# Substitutions in a nanobody against sdz-33

The target is the F-box associated domain-containing protein sdz-33 from Caenorhabditis elegans.

Target sequence: MATVPFPILCLPDFVLQKSLKLMGVVEHLCLSILSKNIKQLIATLKGYPKCFSFKFVPFTSLTVVGERFKHFSFRFDIDESSQNANLRSYTDEGTYITLTVPGFTVKHWIEHVAYVLCRNNSIKLVLWEPNIDEVYEIVKDMRTVEVVIVSSEIQSCHLLKLFPSLRYLGVYKAPISAQILTYNLLHLEVKTKVTLNDILISNCSNFSISGNDVSDKELNFFMRSWIKGSNPRLTKFYIRNSLRVRDPYLETVLFQNIDYIETHKKIYWRTFEISRPDGTKADVMWDPLYNSYFNMTVQH

Starting nanobody, numbered sequentially along the chain: QVQLVESGGGLVQPGGSLRLSCAASGFTFSSSIMTWVRQAPGKGPEWIAVISSGGSTMLVDSTKGRFTISRDNAKNTLYLQMTSLKPEDTALYYCAKGEPKVQHYFDYRGPGTQVTVSS

Backbone model:
Amino acid sequence: MATVPFPILCLPDFVLQKSLKLMGVVEHLCLSILSKNIKQLIATLKGYPKCFSFKFVPFTSLTVVGERFKHFSFRFDIDESSQNANLRSYTDEGTYITLTVPGFTVKHWIEHVAYVLCRNNSIKLVLWEPNIDEVYEIVKDMRTVEVVIVSSEIQSCHLLKLFPSLRYLGVYKAPISAQILTYNLLHLEVKTKVTLNDILISNCSNFSISGNDVSDKELNFFMRSWIKGSNPRLTKFYIRNSLRVRDPYLETVLFQNIDYIETHKKIYWRTFEISRPDGTKADVMWDPLYNSYFNMTVQH
Amino acid sequence: QVQLVESGGGLVQPGGSLRLSCAASGFTFSSSIMTWVRQAPGKGPEWIAVISSGGSTMLVDSTKGRFTISRDNAKNTLYLQMTSLKPEDTALYYCAKGEPKVQHYFDYRGPGTQVTVSS
């Protein structure tokens, strides 16, 4: 019986590094589980492809952020009895690819992806689950941790104990605690309700607030307090107001009892400068039409 | 001489199950990457699943998790377990050998086994 010609060998003939450099993050991950030699070659491949970080939603998903901030998402399928986990992904064509390695748990997948795709071992945690001790055991060997709290059941003091070098923290749906506000963070992002007092007591360097409607009177008080020395570590303060704010900030209200200089004036943005008595200056800018944002950046 | 011989196809009702086998000889099966491919009438070939020598697998979306690839290195045999079969799974199913580590392109496959899912 005649053998039909084999026209479809879609698996690459692995002609070394040159072929691998033409492939993307998903292809590299897929190939890395097929051969220990290919795994090692991809892990040592210079300049290609580079994961700048990856996002881990414990026991749910893993997202790899590559060059030009492209996102590649995978979901875990976990066998509850063995704790073995499969990865599932979609391509742009909607192809569903399931990756299975005998004996791999979620922790094994995190270690594998970090080894193969990521040089700096940065990981972002999105915490829906209250058992952060179990999550810590999975990620404790990662170099850099960014955390986003979505669950209201996560205790701030316990979180900060587990991640004492934490530099980036987001608080999305949980109430924000004074322990988090006063912690010495590089970046604090808040998508839950905050008060003016919460802003004033914060000790982070970069403070981003979304989903709150902070008034021009509240911002005036904040800026006057900053001029008097509040928020001494602050370098950037950014507010993204709700989807639509119909009343723009009024310059006369924002700068009431504040000495300032207007440095730029355009129809869709204006920039102002304010100063502390010691000569420290900050640039202030907001959306003049829709009040969609407010920004204050401290000059150095 | 590389030989791959598929078996276990046949006629099955929708929702049924089949297990395909691929008997391999003429090469070191335990060190080879193995693949299942199907070709429906009038269509091009479609990769279904890949399995490494160590048992790591990759399955493509077209099977929607209904198929499982496995191997028995002691018996030099590759398997495809198919469940929840649909009429669109009707195709010639064949196995193929892959050699990604050795810089040689091999175009080896078996003659295939027919799977027919008839409502």

All structures and binding effects described here are computed predictions, and none has been measured.

## 1. Val102 to Ser

With Val102 to Ser in CDR3, the nanobody is predicted to be probably a poorer binder than the starting design, which remains the incumbent, or best design so far. Valine has no consistent partner on the target. Serine rests against target Pro7 in a shifted pose, where binder Trp47 reaches target Val4 and Pro5, and binder Met58 reaches target Phe6. These added contacts do not explain the apparent decline.

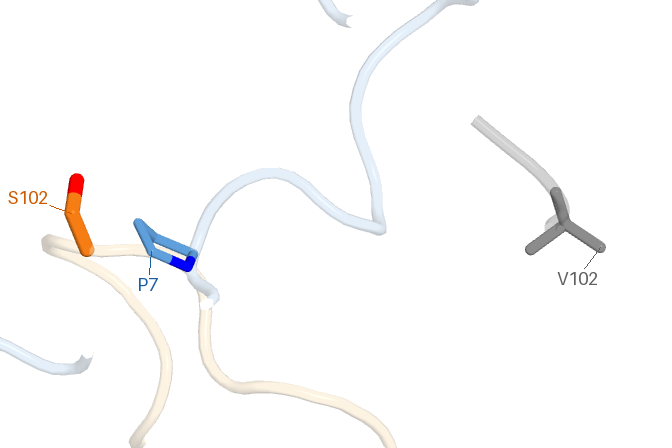
Val102 to Ser near target Pro7, with the old binder overlaid on the new pose, the old side chain gray, the new one orange and the target blue. Dashes in these pictures mark polar contacts in a single prediction; the description keeps to bonds found in a majority of the models.

## 2. Pro100 to Val

With Pro100 to Val in CDR3, the binder is expected to grip the target about the same. Proline makes no lasting contact, whereas valine forms backbone hydrogen bonds with target Leu9 and Leu11. The pose moves, adding some packing but separating binder Asp61 from target Tyr96. Gains and losses may cancel, and the incumbent stays.

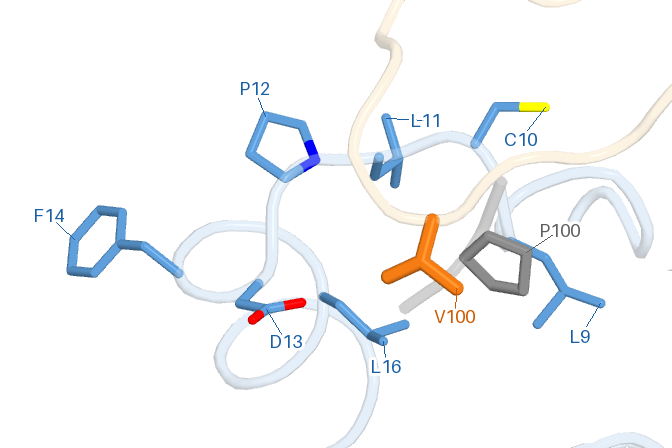
Pro100 to Val, with target residues including Leu9, Cys10 and Leu11.

## 3. Val102 to Phe

Grafting Val102 to Phe onto the incumbent improves its modelled grip on the target. Where valine has no regular partner, phenylalanine lies against target Ile8, Met23 and Leu31. As the pose adjusts, binder Ile33 meets target Leu34 and binder Tyr108 meets target Pro5. The large ring plausibly reaches a hydrophobic patch that valine and serine are too short to cover. This variant becomes the incumbent.

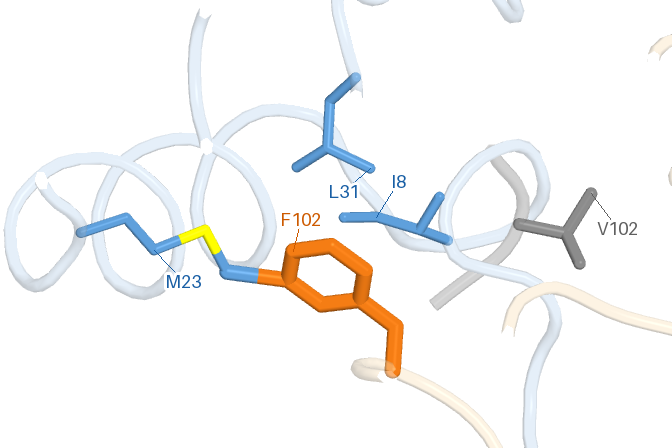
Val102 to Phe beside target Ile8, Met23 and Leu31, with the old binder overlaid on the new pose.

## 4. Ser56 to Gly

Ser56 to Gly in CDR2 greatly weakens predicted binding. Serine hydrogen-bonds to the backbone of target Ile33 and nestles against that residue and target Val101. The glycine variant cannot be placed reliably on the target. Losing the hydroxyl and making the loop more flexible could both contribute. Ser56 is retained.

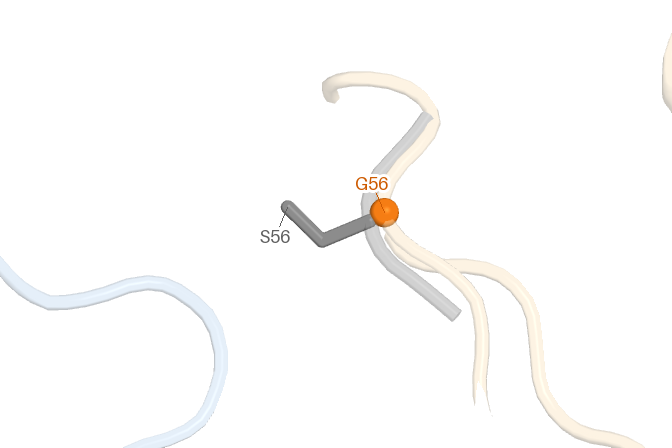
Ser56 to Gly, with the old binder overlaid on the new pose.

## 5. Ser52 to Trp and Lys101 to Phe

The binder bearing Ser52 to Trp and Lys101 to Phe is predicted to engage the target far less tightly than the incumbent does. In the incumbent, Ser52 of CDR2 touches target Leu34, and Lys101 of CDR3 forms salt bridges with target Glu27 and Glu93. The variant has no dependable pose. Tryptophan may be too bulky for the serine's space, but the two effects cannot be separated. Neither substitution is kept.

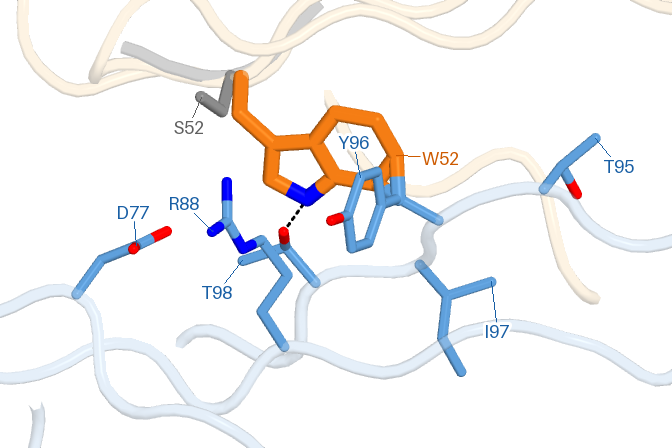
Ser52 to Trp, with the old binder overlaid on the new pose and target Asp77, Arg88 and Thr95 through Thr98 drawn.

## 6. Phe102 to Ser and Asp107 to Leu

Consider Phe102 to Ser and Asp107 to Leu, both in CDR3. Together they badly hurt computed binding. The pair removes the ring that covers target Ile8, Met23 and Leu31 and replaces the aspartate beside target Pro5, leaving no credible bound arrangement. Losing the ring is a reasonable suspect given steps 1 and 3, although Leu107 may share the blame. The incumbent stands.

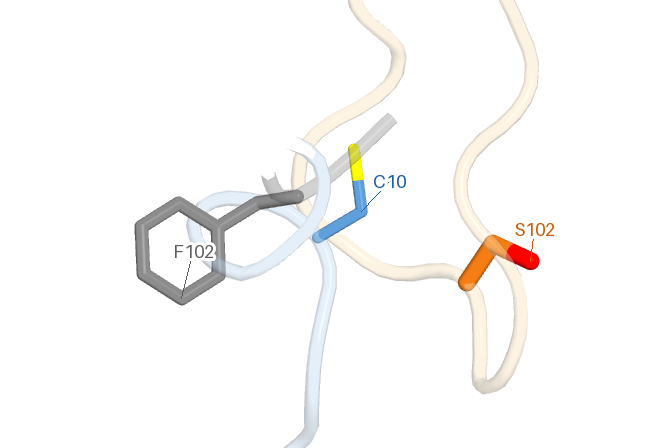
Phe102 to Ser near target Cys10, with the old binder overlaid on the new pose.

## 7. Leu59 to Ile and Lys101 to Asn

Leu59 to Ile and Lys101 to Asn give a binder predicted to be on par with the incumbent. Position 59 in CDR2 keeps its backbone hydrogen bond with target Thr98, an interaction that does not directly involve the side chain. Asn101 gives up lysine's salt bridges and only grazes target Val4 and Ile8.

The pose shifts, so that binder Glu99 gains contacts with target Pro7 and Ile8, while binder Ser56 and Met58 release target Ile33 and Leu34, respectively. Either the salt bridges are worth little or the new contacts may compensate. Neither substitution carries forward.

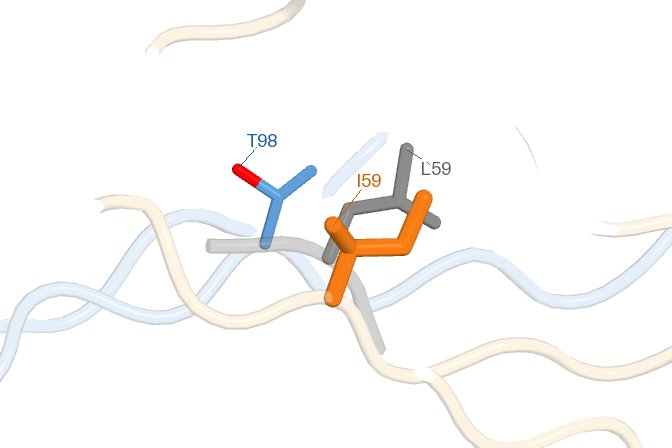
Leu59 to Ile beside target Thr98.

## 8. Lys101 to Trp and Phe106 to Met

With Lys101 to Trp and Phe106 to Met in CDR3, the binder is expected to grip the target better. Tryptophan trades the salt bridges for packing against Glu27, Cys30 and Leu31 on a target helix, while binder Val60 loses touch with target Thr95. Position 106 has no persistent contact before or after. A broad ring may suit this partly hydrophobic surface better than a charge does, though an indirect contribution from Met106 remains possible. Both substitutions enter the incumbent.

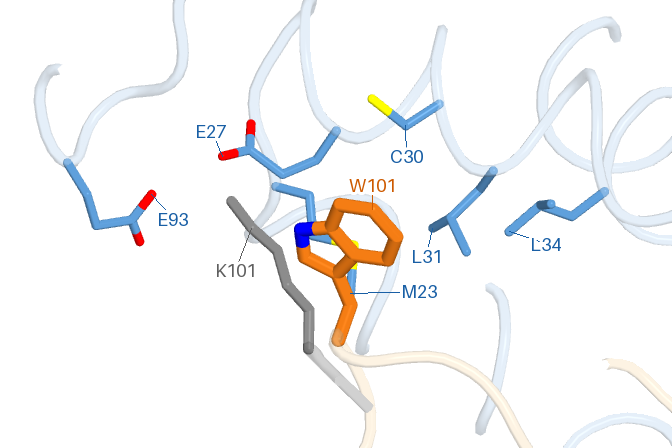
Lys101 to Trp, with target residues including Glu27, Cys30, Leu31 and Glu93.

## 9. Glu99 to Trp

Grafting Glu99 to Trp onto the incumbent loosens its predicted grip. This CDR3 glutamate lies against target Leu34, whereas tryptophan reaches target Leu9, Leu31 and Ile38. Other contacts appear, including a hydrogen bond from binder Tyr105 to the backbone of target Ile8, but binder Phe102 loses target Leu31. The new ring may compete for surface that is already well covered. Glu99 stays.

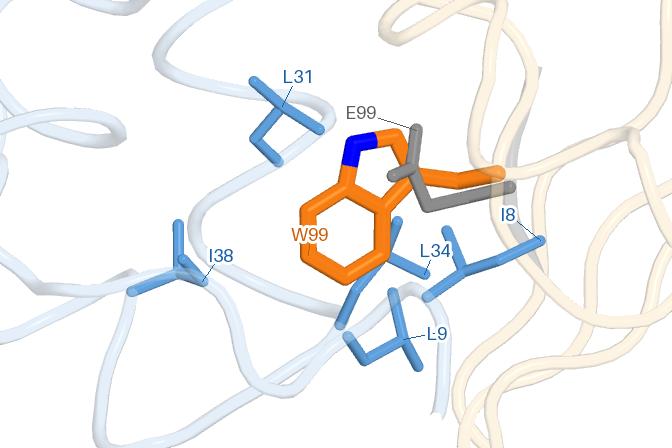
Glu99 to Trp among target Ile8, Leu9, Leu31, Leu34 and Ile38.

## 10. Ile33 to Met and Trp101 to Lys

Ile33 to Met in CDR1, together with Trp101 to Lys, sharply weakens modelled binding. In the incumbent, binder Ile33 touches target Leu34 and binder Trp101 covers target Glu27, Cys30 and Leu31. The variant yields no trustworthy pose. Earlier designs dock with Lys101, which casts suspicion on Met33, but that substitution is not tested alone. Both are set aside.

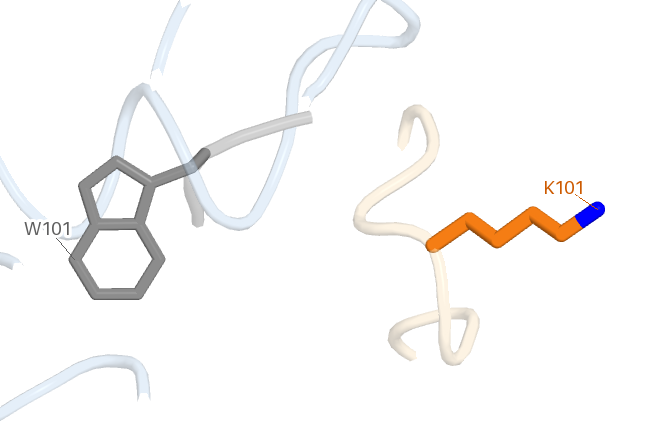
Trp101 to Lys, with the old binder overlaid on the new pose.

## 11. Met58 to Leu

The binder bearing Met58 to Leu in CDR2 is predicted to engage the target more tightly than the incumbent does. Leucine keeps methionine's contacts with target Cys30, Leu34 and Leu99, and adds target Ile33 and Ile97. Its branched, less flexible side chain seems to fit better into the hydrophobic space between the target's helix and strand. Leu58 joins the incumbent.

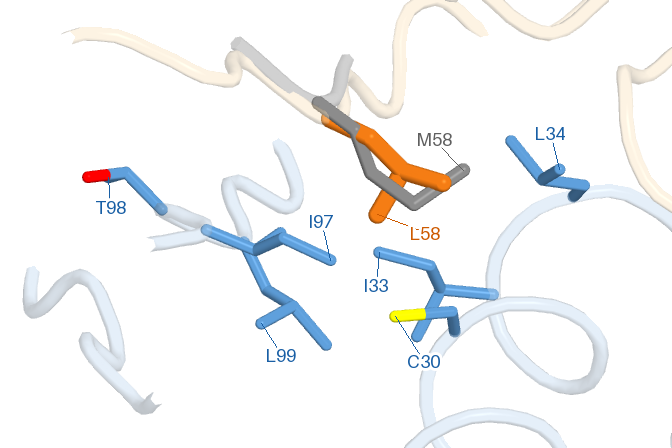
Met58 to Leu, with target residues including Cys30, Ile33, Leu34, Ile97 and Leu99.

## 12. Tyr108 to Leu

Let's talk about Tyr108 to Leu in CDR3. It makes little difference to predicted binding. Tyrosine rests on target Pro5, while leucine finds no stable partner. Elsewhere, binder Val60, Thr63 and Glu99 pick up target Ile97, Tyr96 and Leu34, respectively, and binder Leu58 loses target Ile97. The Pro5 contact appears dispensable or easily offset. The incumbent keeps Tyr108.

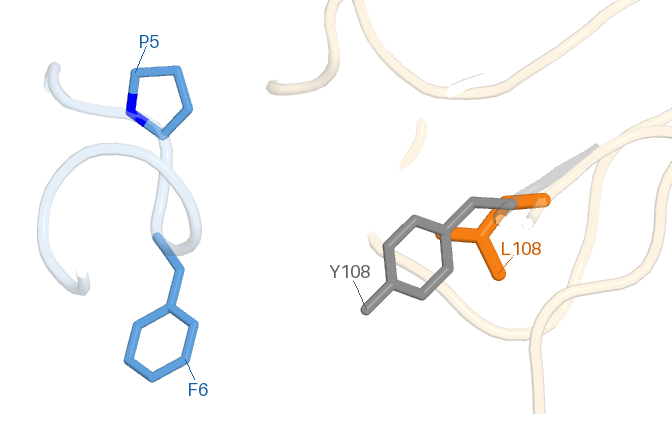
Tyr108 to Leu near target Pro5 and Phe6.

## 13. Tyr108 to Phe

Tyr108 to Phe leaves the binder's computed affinity about level with the incumbent's. Without its hydroxyl, the ring contacts target Ile8 instead of Pro5, and binder His104 gains target Ile8 and Leu11. Together with step 12, this suggests that position 108 tolerates different sizeable nonpolar side chains. The incumbent is unchanged.

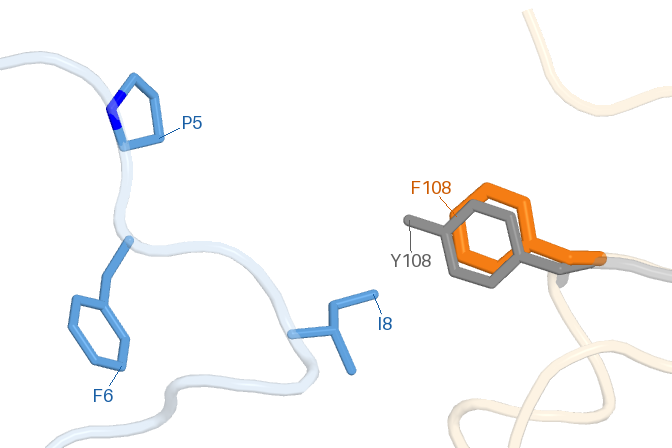
Tyr108 to Phe near target Pro5, Phe6 and Ile8.

## 14. Ser56 to Tyr

With Ser56 to Tyr, the binder is expected to grip the target far worse. Serine fits against target Ile33 and Val101 and hydrogen-bonds to the former's backbone, while the tyrosine variant has no convincing placement. Since glycine also fares badly, the site probably favors a small hydrogen-bonding side chain, and tyrosine carries its hydroxyl on a long, bulky ring. Ser56 stays.

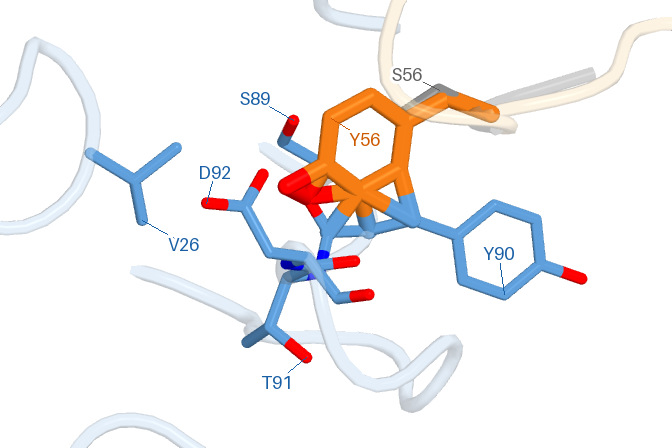
Ser56 to Tyr, with the old binder overlaid on the new pose and target Val26 and Ser89 through Asp92 drawn.

## What the predictions favor

The best design is the incumbent from step 11, carrying Met58 to Leu, Lys101 to Trp, Val102 to Phe and Phe106 to Met. It is predicted to bind far better than the starting design, with moderate confidence in the modelled interface.

Final sequence: QVQLVESGGGLVQPGGSLRLSCAASGFTFSSSIMTWVRQAPGKGPEWIAVISSGGSTLLVDSTKGRFTISRDNAKNTLYLQMTSLKPEDTALYYCAKGEPWFQHYMDYRGPGTQVTVSS

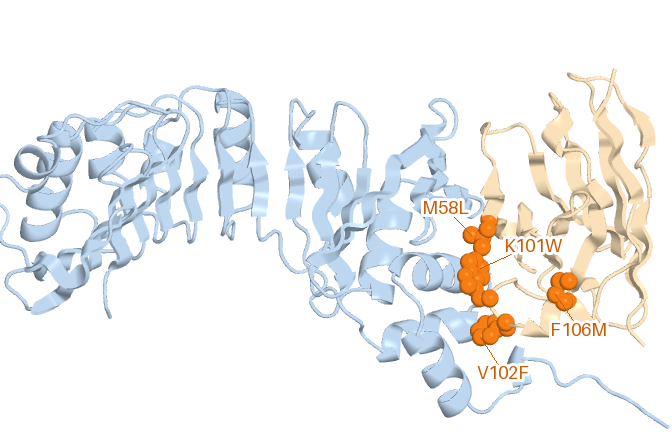
The final complex, with the target pale blue, the binder pale orange and side chains that differ from the start as orange spheres.

The predictions favor a binder that pairs with the target's strand and covers the neighboring hydrophobic helical surface. In CDR2, Thr57 and Leu59 form backbone hydrogen bonds with target Thr100 and Thr98, while a branched leucine at 58 bridges strand and helix. A small serine at binder position 56 bonds to the backbone of target Ile33, and binder Ile33, Val50 and Ser52 gather around target Leu34.

In CDR3, the predictions favor aromatic rings at 101 and 102. In the final model, Phe102 contacts target Leu16 and Met23, and Trp101 covers target Met23, Glu27, Cys30 and Leu31. The case for Phe102 is firmer, because Trp101 arrives together with Met106. Binder position 108 accepts tyrosine, phenylalanine or leucine.

The binder changes to avoid are glycine or tyrosine at 56, tryptophan at 99 and probably serine at 102. Trp52 and Met33 are also suspect, though each appears only in a paired substitution. Extra contacts alone do not ensure better predicted binding, and hydrophobic bulk seems to help where it fills open surface without displacing a well-placed neighbor.